The surface this binder covered was mostly beta sheet, with a cluster of aromatic and aliphatic side chains, a strand whose backbone was open for pairing, and loops carrying polar and charged residues. It belonged to a DUF6314 domain-containing protein from Oceanospirillales, and the sequence used may be just one domain of that protein.

The target sequence: MYAMKASAVSLYFLGDWKANRVISGFGEITGQATFQVNDQHDDYLDFQEAMVLPSAQNKEQKPNAFRTYEYRMTSEGFDIYFSDGATKGDLFLSFAFTQASILTSHHLCIKDHYDATFAFLSDDEFELSFSVVGPKKDYSIRTRFTRI

The starting design, a minibinder of 93 residues: MGLRPVFVLKLKKIDPVPLKIFPGQTIKVSDVEIDDDDNEVSFTFEITDNGETSEHDITIKKGEKKKIDVNDDGDYYIVYVDEDDDLHIEPGQ

Predicted complex (target, then binder):
């Protein structure tokens, strides 16, 4: 769609987003996500998502799968840090802005390779996709975020 | 690590059937006993990862964390039960 600038990206992310996710070998799920300014650091955004995994045990369609990350704005782009779970505080992905509308990053977790693409599609839509390959992992995830 | 979410399951409403939680992974929680007087919860936690199944009989106090290995590649979950009897399943590697 268009190239995102470092000076605009924090304001772009802030607020609430609908998430539509497709996971290969699993299915489609929906949920909501938010970006909020971090209480301790102006350059950080707290990302939270709450997704609904369908099952017979979740007939009310309530959120039952949660993740958080911390987006840290840099002079040339943004970094995504784990902010929950056992890897809290570790760097996950780094993205640098280019003239292209699609950014890429790679993360190695022990033997698992995460190849990510980040695309700003419009003022109100972005997409984050992953290809995950490891000894026991071979799947892709595509999440389209639409501003609420 | 990576993209596995934290799952939250209500132990008082759980059916002891396999639940698909991620590509190639299912869990089954069964034999749940909640002892409010002793602040203790017991359950059987079964993980199947790409066709390999392990079973763990767990007894923990509410708020106590227990590590459960998933596979030989270092994936694991940390499980705990909160004060509302919700089981939290946090990913790790």
């Amino acid at each position: 769609m268009y190239a995102m600038k470092a000076s605009a990206v924090s304001l772009y992310f802030l607020g609430d987003w609908k998430a539509n996710r497709v996971i290969s070998g699993f299915g489609e799920i929906t949920g909501q996500a938010t970006f909020q300014v971090n209480d301790q650091h102006d350059d950080y955004l707290d990302f939270q998502e709450a997704m609904v995994l369908p099952s017979a045990q979740n007939k009310e369609q309530k959120p039952n799968a949660f993740r958080t990350y911390e987006y840290r704005m840099t002079s040339e782009g943004f970094d995504i840090y784990f902010s929950d779970g056992a890897t809290k505080g570790d760097l996950f992905l780094s993205f640098a802005f280019t003239q292209a509308s699609i950014l890429t990053s790679h993360h190695l977790c022990i033997k698992d390779h995460y190849d990510a693409t980040f695309a700003f599609l419009s003022d109100d839509e972005f997409e984050l996709s992953f290809s995950v390959v490891g000894p026991k992992k071979d799947y892709s995830i595509r999440t389209r975020f639409t501003r609420i | 690590m990576g993209l596995r979410p934290v799952f939250v399951l209500k132990l008082k409403k759980i059916d002891p059937v396999p639940l698909k939680i991620f590509p190639g992974q299912t869990i089954k929680v069964s034999d749940v006993e909640i002892d409010d007087d002793d602040n203790e919860v017991s359950f059987t936690f079964e993980i199947t990862d790409n066709g390999e199944t392990s079973e763990h009989d767990i007894t923990i106090k509410k708020g106590e964390k227990k590590k459960i290995d998933v596979n030989d590649d270092g994936d694991y979950y940390i499980v705990y039960v909160d004060e509302d009897d919700d089981l939290h399943i946090e990913p790790g590697q």

Every structure and binding outcome here was computed, with no experimental measurement behind it.

In the starting model, the binder's N-terminal loop lay against the target's aromatic cluster, and its first strand paired with target N64 and F66. Its second strand and the following loop reached target F26 and Y139. Each round applied mutations to the working design, meaning the best one found so far.

Round 1 tried K20R, and the sequence containing it was predicted to bind about as tightly as the start. The binder's lysine had rested on target F26 and hydrogen-bonded to the backbone of target G25. Arginine also rested on F26, but bonded to that residue's backbone instead. One long, positive side chain apparently stood in for another, and the working design kept its lysine.

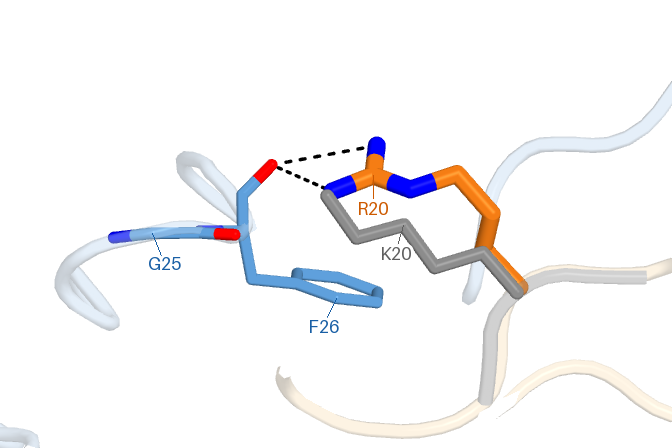
K20R beside target G25 and F26, with the old side chain in gray, the new one in orange and target residues in blue. In every panel, a dashed line is a polar contact in that particular model; some don't hold up in repeat predictions, and the text doesn't count them.

With V8L, I14Q and N50W in round 2, the binder was expected to bind about as strongly as before. Leucine preserved valine's backbone pairing with target N64 and its contact with target F66. Glutamine gave up a glancing touch on target Q57, while tryptophan kept a hydrogen bond to the backbone of target K136 and also leaned against that residue. The strand pairing survived, which may explain why so little changed. None of these mutations was kept.

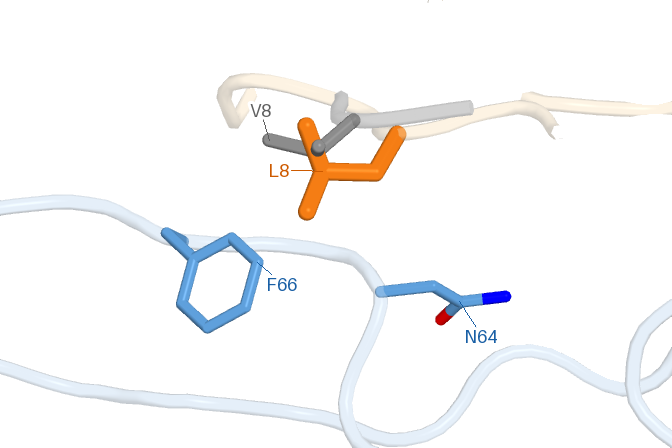
V8L with target N64 and F66.

Given L3Y, P23F and D49W in round 3, the model expected diminished binding. Binder L3 had nestled among target F92, Y114, F130 and I141; tyrosine lost Y114 and reached target R21, Y69 and L128. Binder P23 had touched target I23, F26 and Y139, of which phenylalanine retained only I23. The new tryptophan met target K137, and binder E52 lost its salt bridge to target K136. The larger rings may have fitted poorly, but no single mutation could be blamed, and the set was dropped.

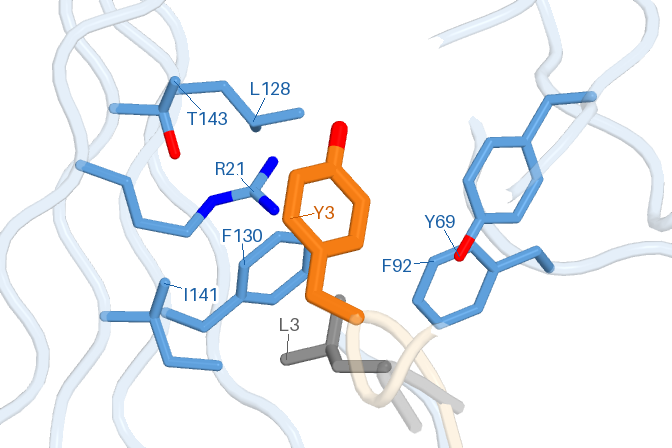
L3Y among target R21, Y69, F92, L128, F130 and I141.

In round 4, the sequence containing L19S, D49W and Q93W was predicted to bind more loosely. Serine, like leucine before it, only grazed target S55 and Q57. Binder W49 lay against target K136 and K137. Binder W93 gained target Y114 but gave up glutamine's contact with target I110 and its hydrogen bond to target D112. Both D49W variants had lost the binder's E52 salt bridge, which cast suspicion on that mutation without isolating it. The working design stayed as it was.

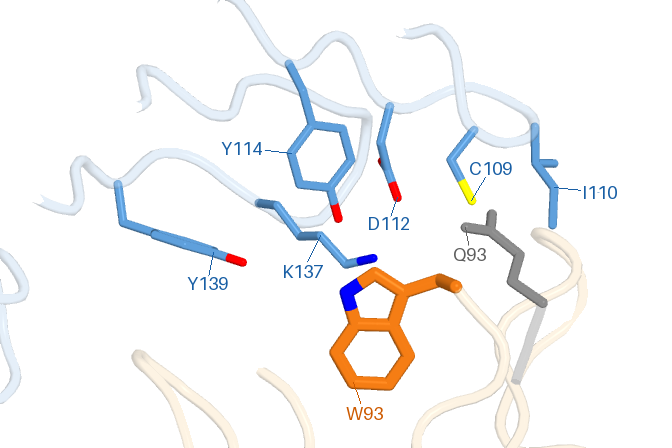
Q93W near target C109, I110, D112 and Y114.

Round 5 made K20V alone, and the binder was expected to bind less strongly. Valine still touched target F26, but its side chain could not hydrogen-bond to target G25. Binder P23 also came away from F26, and the binder's E52 salt bridge disappeared again. A short, branched side chain may have sat awkwardly here, though the contacts did not settle which change mattered. Valine was rejected.

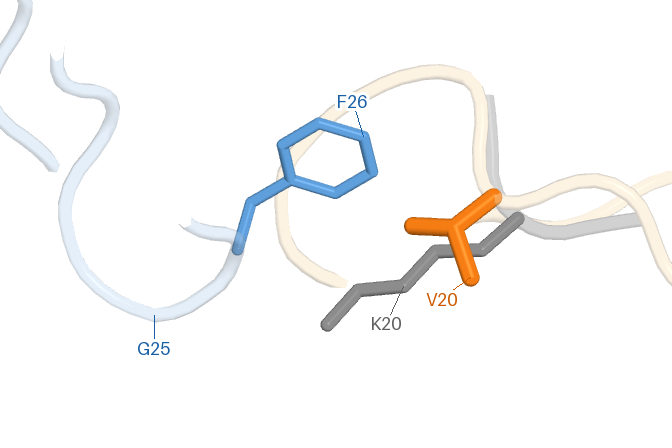
K20V with target G25 and F26.

Given F22A in round 6, the prediction was for weaker binding. The binder's phenylalanine had covered target Y139 and I141, whereas alanine merely brushed target F26. New salt bridges from binder D73 to target K111 and K136 did not make up the difference. The likely cost was the hydrophobic surface the ring had buried, and phenylalanine stayed.

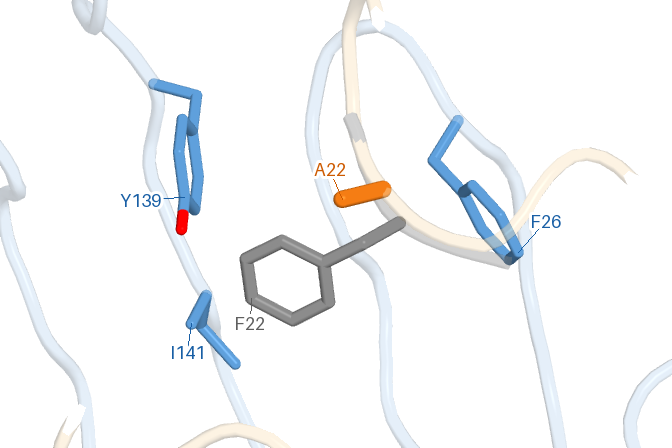
F22A beside target F26, Y139 and I141.

The round 7 sequence, containing V8P, K20P and I60L, was predicted to bind far more loosely. It could not be placed reliably on the target, so there were no new contacts to read. Previously, binder V8 had paired with the backbone of target N64, binder K20 had bonded to target G25, and binder I60 had made no lasting contact. Proline lacks a backbone NH and fits poorly in strands, making disrupted pairing at position 8 a plausible but unproven cause. All three were discarded.

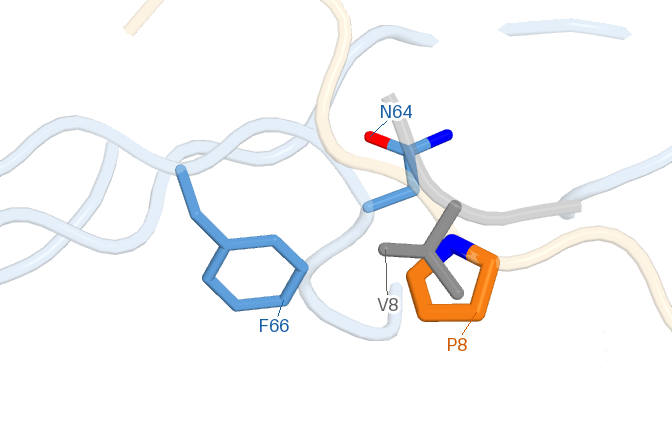
V8P laid onto the earlier design's pose, with target N64 and F66.

Carrying G2S, V8P and P23D in round 8, the binder was expected to bind much less strongly. Again no trustworthy complex emerged. Binder G2 had made backbone hydrogen bonds to target R67 and Y69, and binder P23 had occupied a hydrophobic spot where aspartate's charge could be costly. The recurrence of V8P pointed toward the strand pairing, although that mutation was never tested alone. Nothing was carried forward.

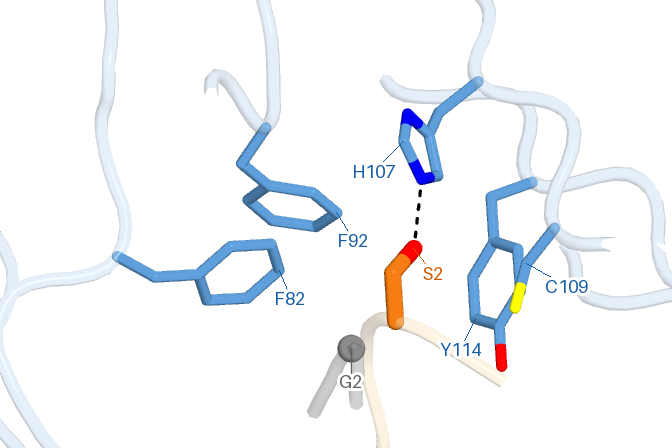
G2S with target F82, F92, H107, C109 and Y114.

Given D15E and L19P in round 9, the model expected greatly diminished binding. It found no convincing way to seat this variant. Binder D15 had touched target Q57 and bonded to it through the backbone, while binder L19 had hardly met the target. Since glutamate is a mild replacement, proline may have distorted the binder's own second strand, but the two effects could not be separated. Both mutations were dropped.

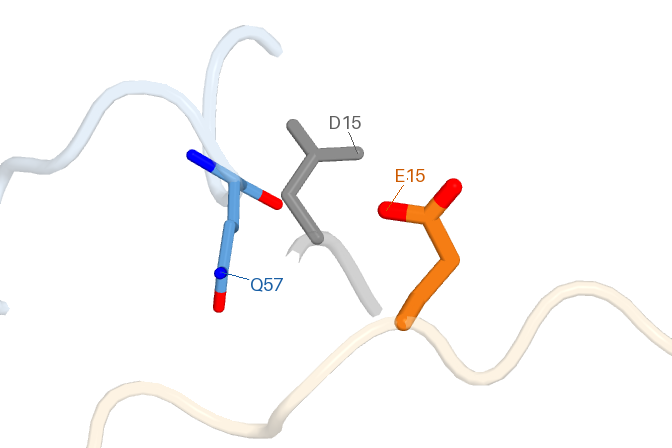
D15E laid onto the earlier design's pose, next to target Q57.

In round 10, the sequence containing G2A was predicted to bind more tightly. Alanine retained glycine's backbone hydrogen bonds to target R67 and Y69, added a bond to target Y114, and tucked against target F82, F92 and Y114. Its methyl group probably filled a small gap among those rings, and it may also have steadied a flexible loop. Some contacts at binder D73, Y76 and Q93 were lost, but G2A entered the working design.

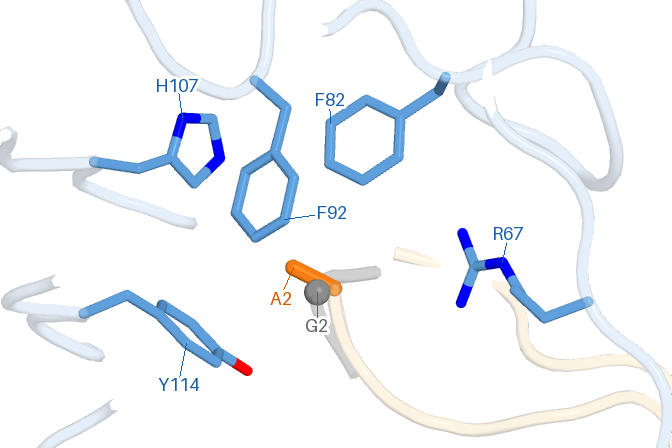
G2A among target R67, F82, F92, H107 and Y114.

With K20P added in round 11, the binder was expected to bind about as strongly as the new working design. Proline gave up the hydrogen bond to target G25 and only skimmed target F26 and L53. That bond therefore looked dispensable, so its loss alone was a poor explanation for valine's result in round 5. K20P also became a less likely culprit for round 7. The working design was unchanged.

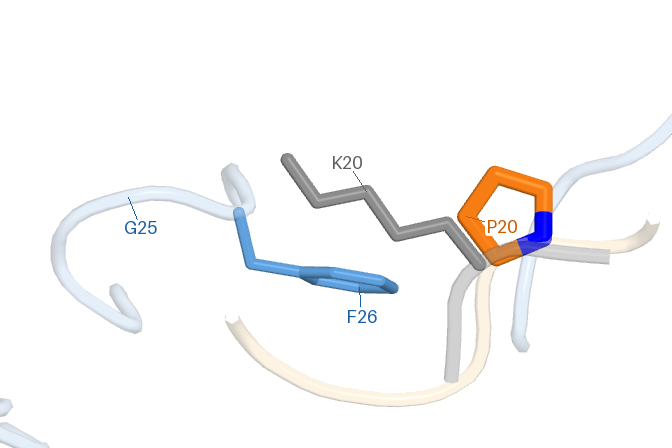
K20P beside target G25 and F26.

Given L3V, F7L and K20P in round 12, the model expected improved binding. Valine reached the same target residues as leucine had, F92, Y114, F130 and I141, with less bulk. Leucine at binder position 7 kept target A65 but released target L53, which binder I21 now touched. Proline again made little contact, and binder M1 gained a backbone hydrogen bond to target R67. Because K20P alone had been neutral, the smaller side chains may have helped the N-terminal segment settle, though neither was isolated. All three joined G2A in the working design.

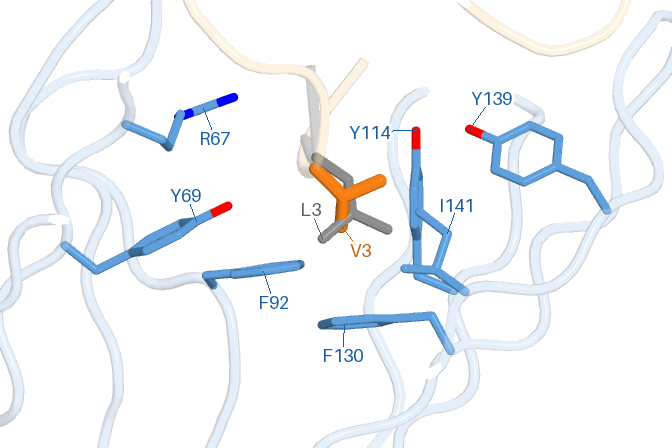
L3V with target F92, Y114, F130, I141 and their neighbours.

The round 13 sequence, containing L19F and P23I, was predicted to bind more tightly. Where binder L19 had only grazed target S55, phenylalanine lay against target Q57. The new isoleucine kept proline's contacts with target I23 and Y139 and exchanged target F26 for S24. Binder F22 also reached target I23. Better nonpolar packing at either site could account for the gain, and both mutations were adopted.

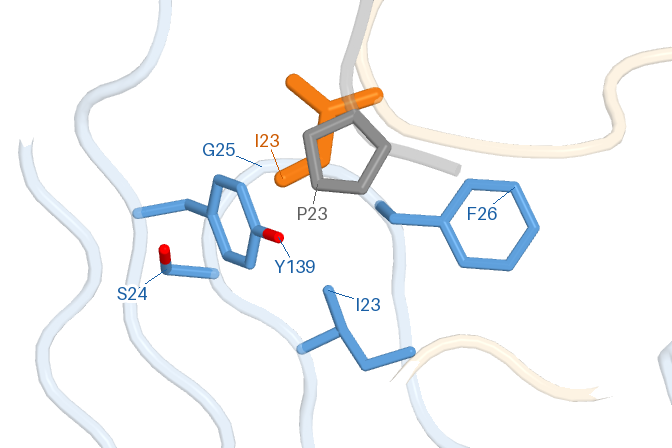
Binder mutation P23I with target I23, S24, G25, F26 and Y139.

With V3R and F22Y in round 14, the binder was expected to bind far less strongly. No dependable bound arrangement was found. Binder V3 had sat in the target's hydrophobic cluster, where a long, charged arginine would probably be hard to bury. Tyrosine also added a hydroxyl to the ring that had met target I23 and Y139, so arginine was only the likelier cause. Neither was kept.

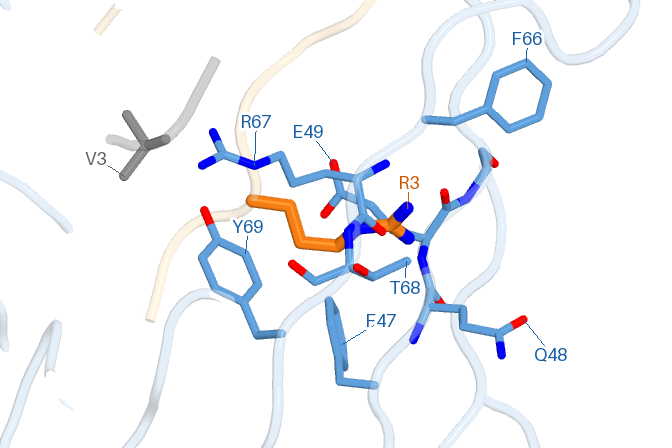
V3R with target F47, E49, F66, R67 and Y69 among the residues drawn.

Given I14S and P20V in round 15, the prediction was for greatly diminished binding. Serine lost isoleucine's faint touch on target Q57, and valine rested on target F26 more fully than proline had. Binder D15 lost its backbone hydrogen bond to Q57, and contacts shifted at binder P5 and L7. Valine at position 20 had now appeared in two setbacks, but these modest changes did not explain so large a drop. The pair was set aside.

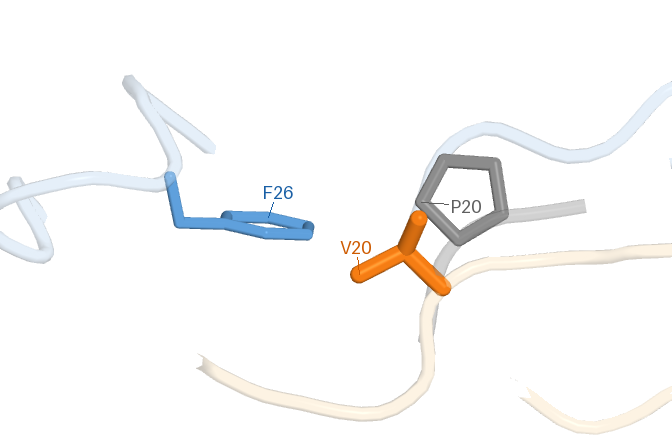
P20V next to target F26.

In round 16, the sequence containing K13Q and I14Y was predicted to bind more loosely. Both original binder residues had just brushed target Q57, and neither replacement held any consistent contact. Binder L7 moved from target N64 to A65, and binder Q93 left target I110. The contacts offered no clear explanation, though the loop's shape may have mattered. These mutations were dropped too.

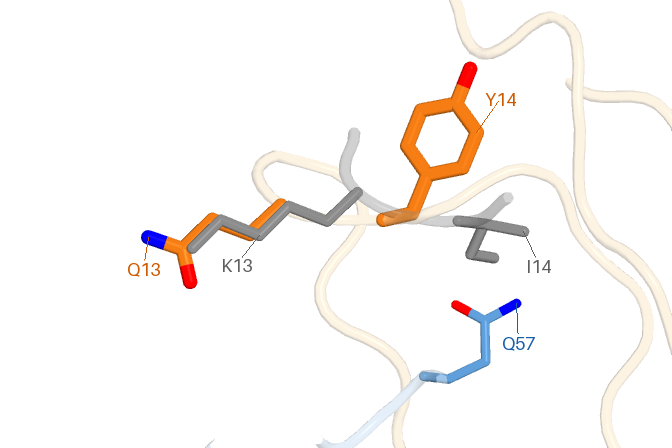
I14Y and K13Q with target Q57.

The best design overall was the one from round 13, carrying G2A, L3V, F7L, L19F, K20P and P23I. Its predicted binding was far better than that of the start, and its interface was modelled with confidence.

The final sequence: MAVRPVLVLKLKKIDPVPFPIFIGQTIKVSDVEIDDDDNEVSFTFEITDNGETSEHDITIKKGEKKKIDVNDDGDYYIVYVDEDDDLHIEPGQ

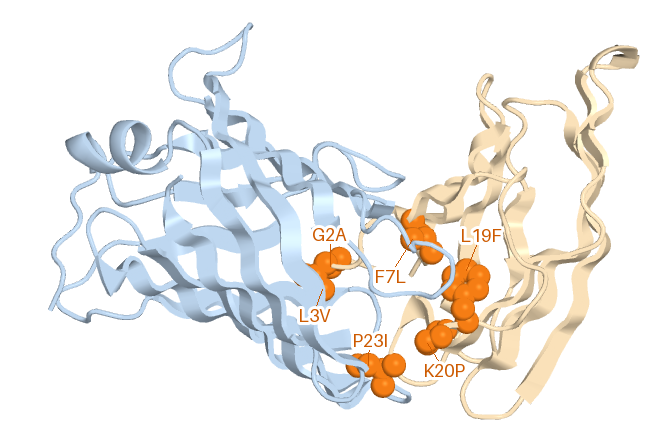
The whole final complex, with the target in pale blue, the binder in pale orange and side chains that differ from the start as orange spheres.

Against this target, the predictions favored compact hydrophobic residues near the binder's N-terminus: alanine at position 2 against target F82, F92 and Y114, and valine at position 3 against target F92, Y114, F130 and I141. Only the alanine's benefit was shown in isolation. They also favored an intact strand, with binder positions 6 and 8 pairing to target F66 and N64 and leucine between them. A second hydrophobic patch, around target I23 and Y139, suited phenylalanine at binder position 22 and isoleucine at 23, the latter adopted alongside phenylalanine at 19. Binder position 20 accepted lysine, arginine or proline.

The clearest things to avoid were valine at binder position 20 and removal of the ring at 22. On the weaker evidence of combined mutations, the predictions also disfavored proline at 8 or 19, tyrosine or arginine at 3, phenylalanine or aspartate at 23, and tryptophan at 49.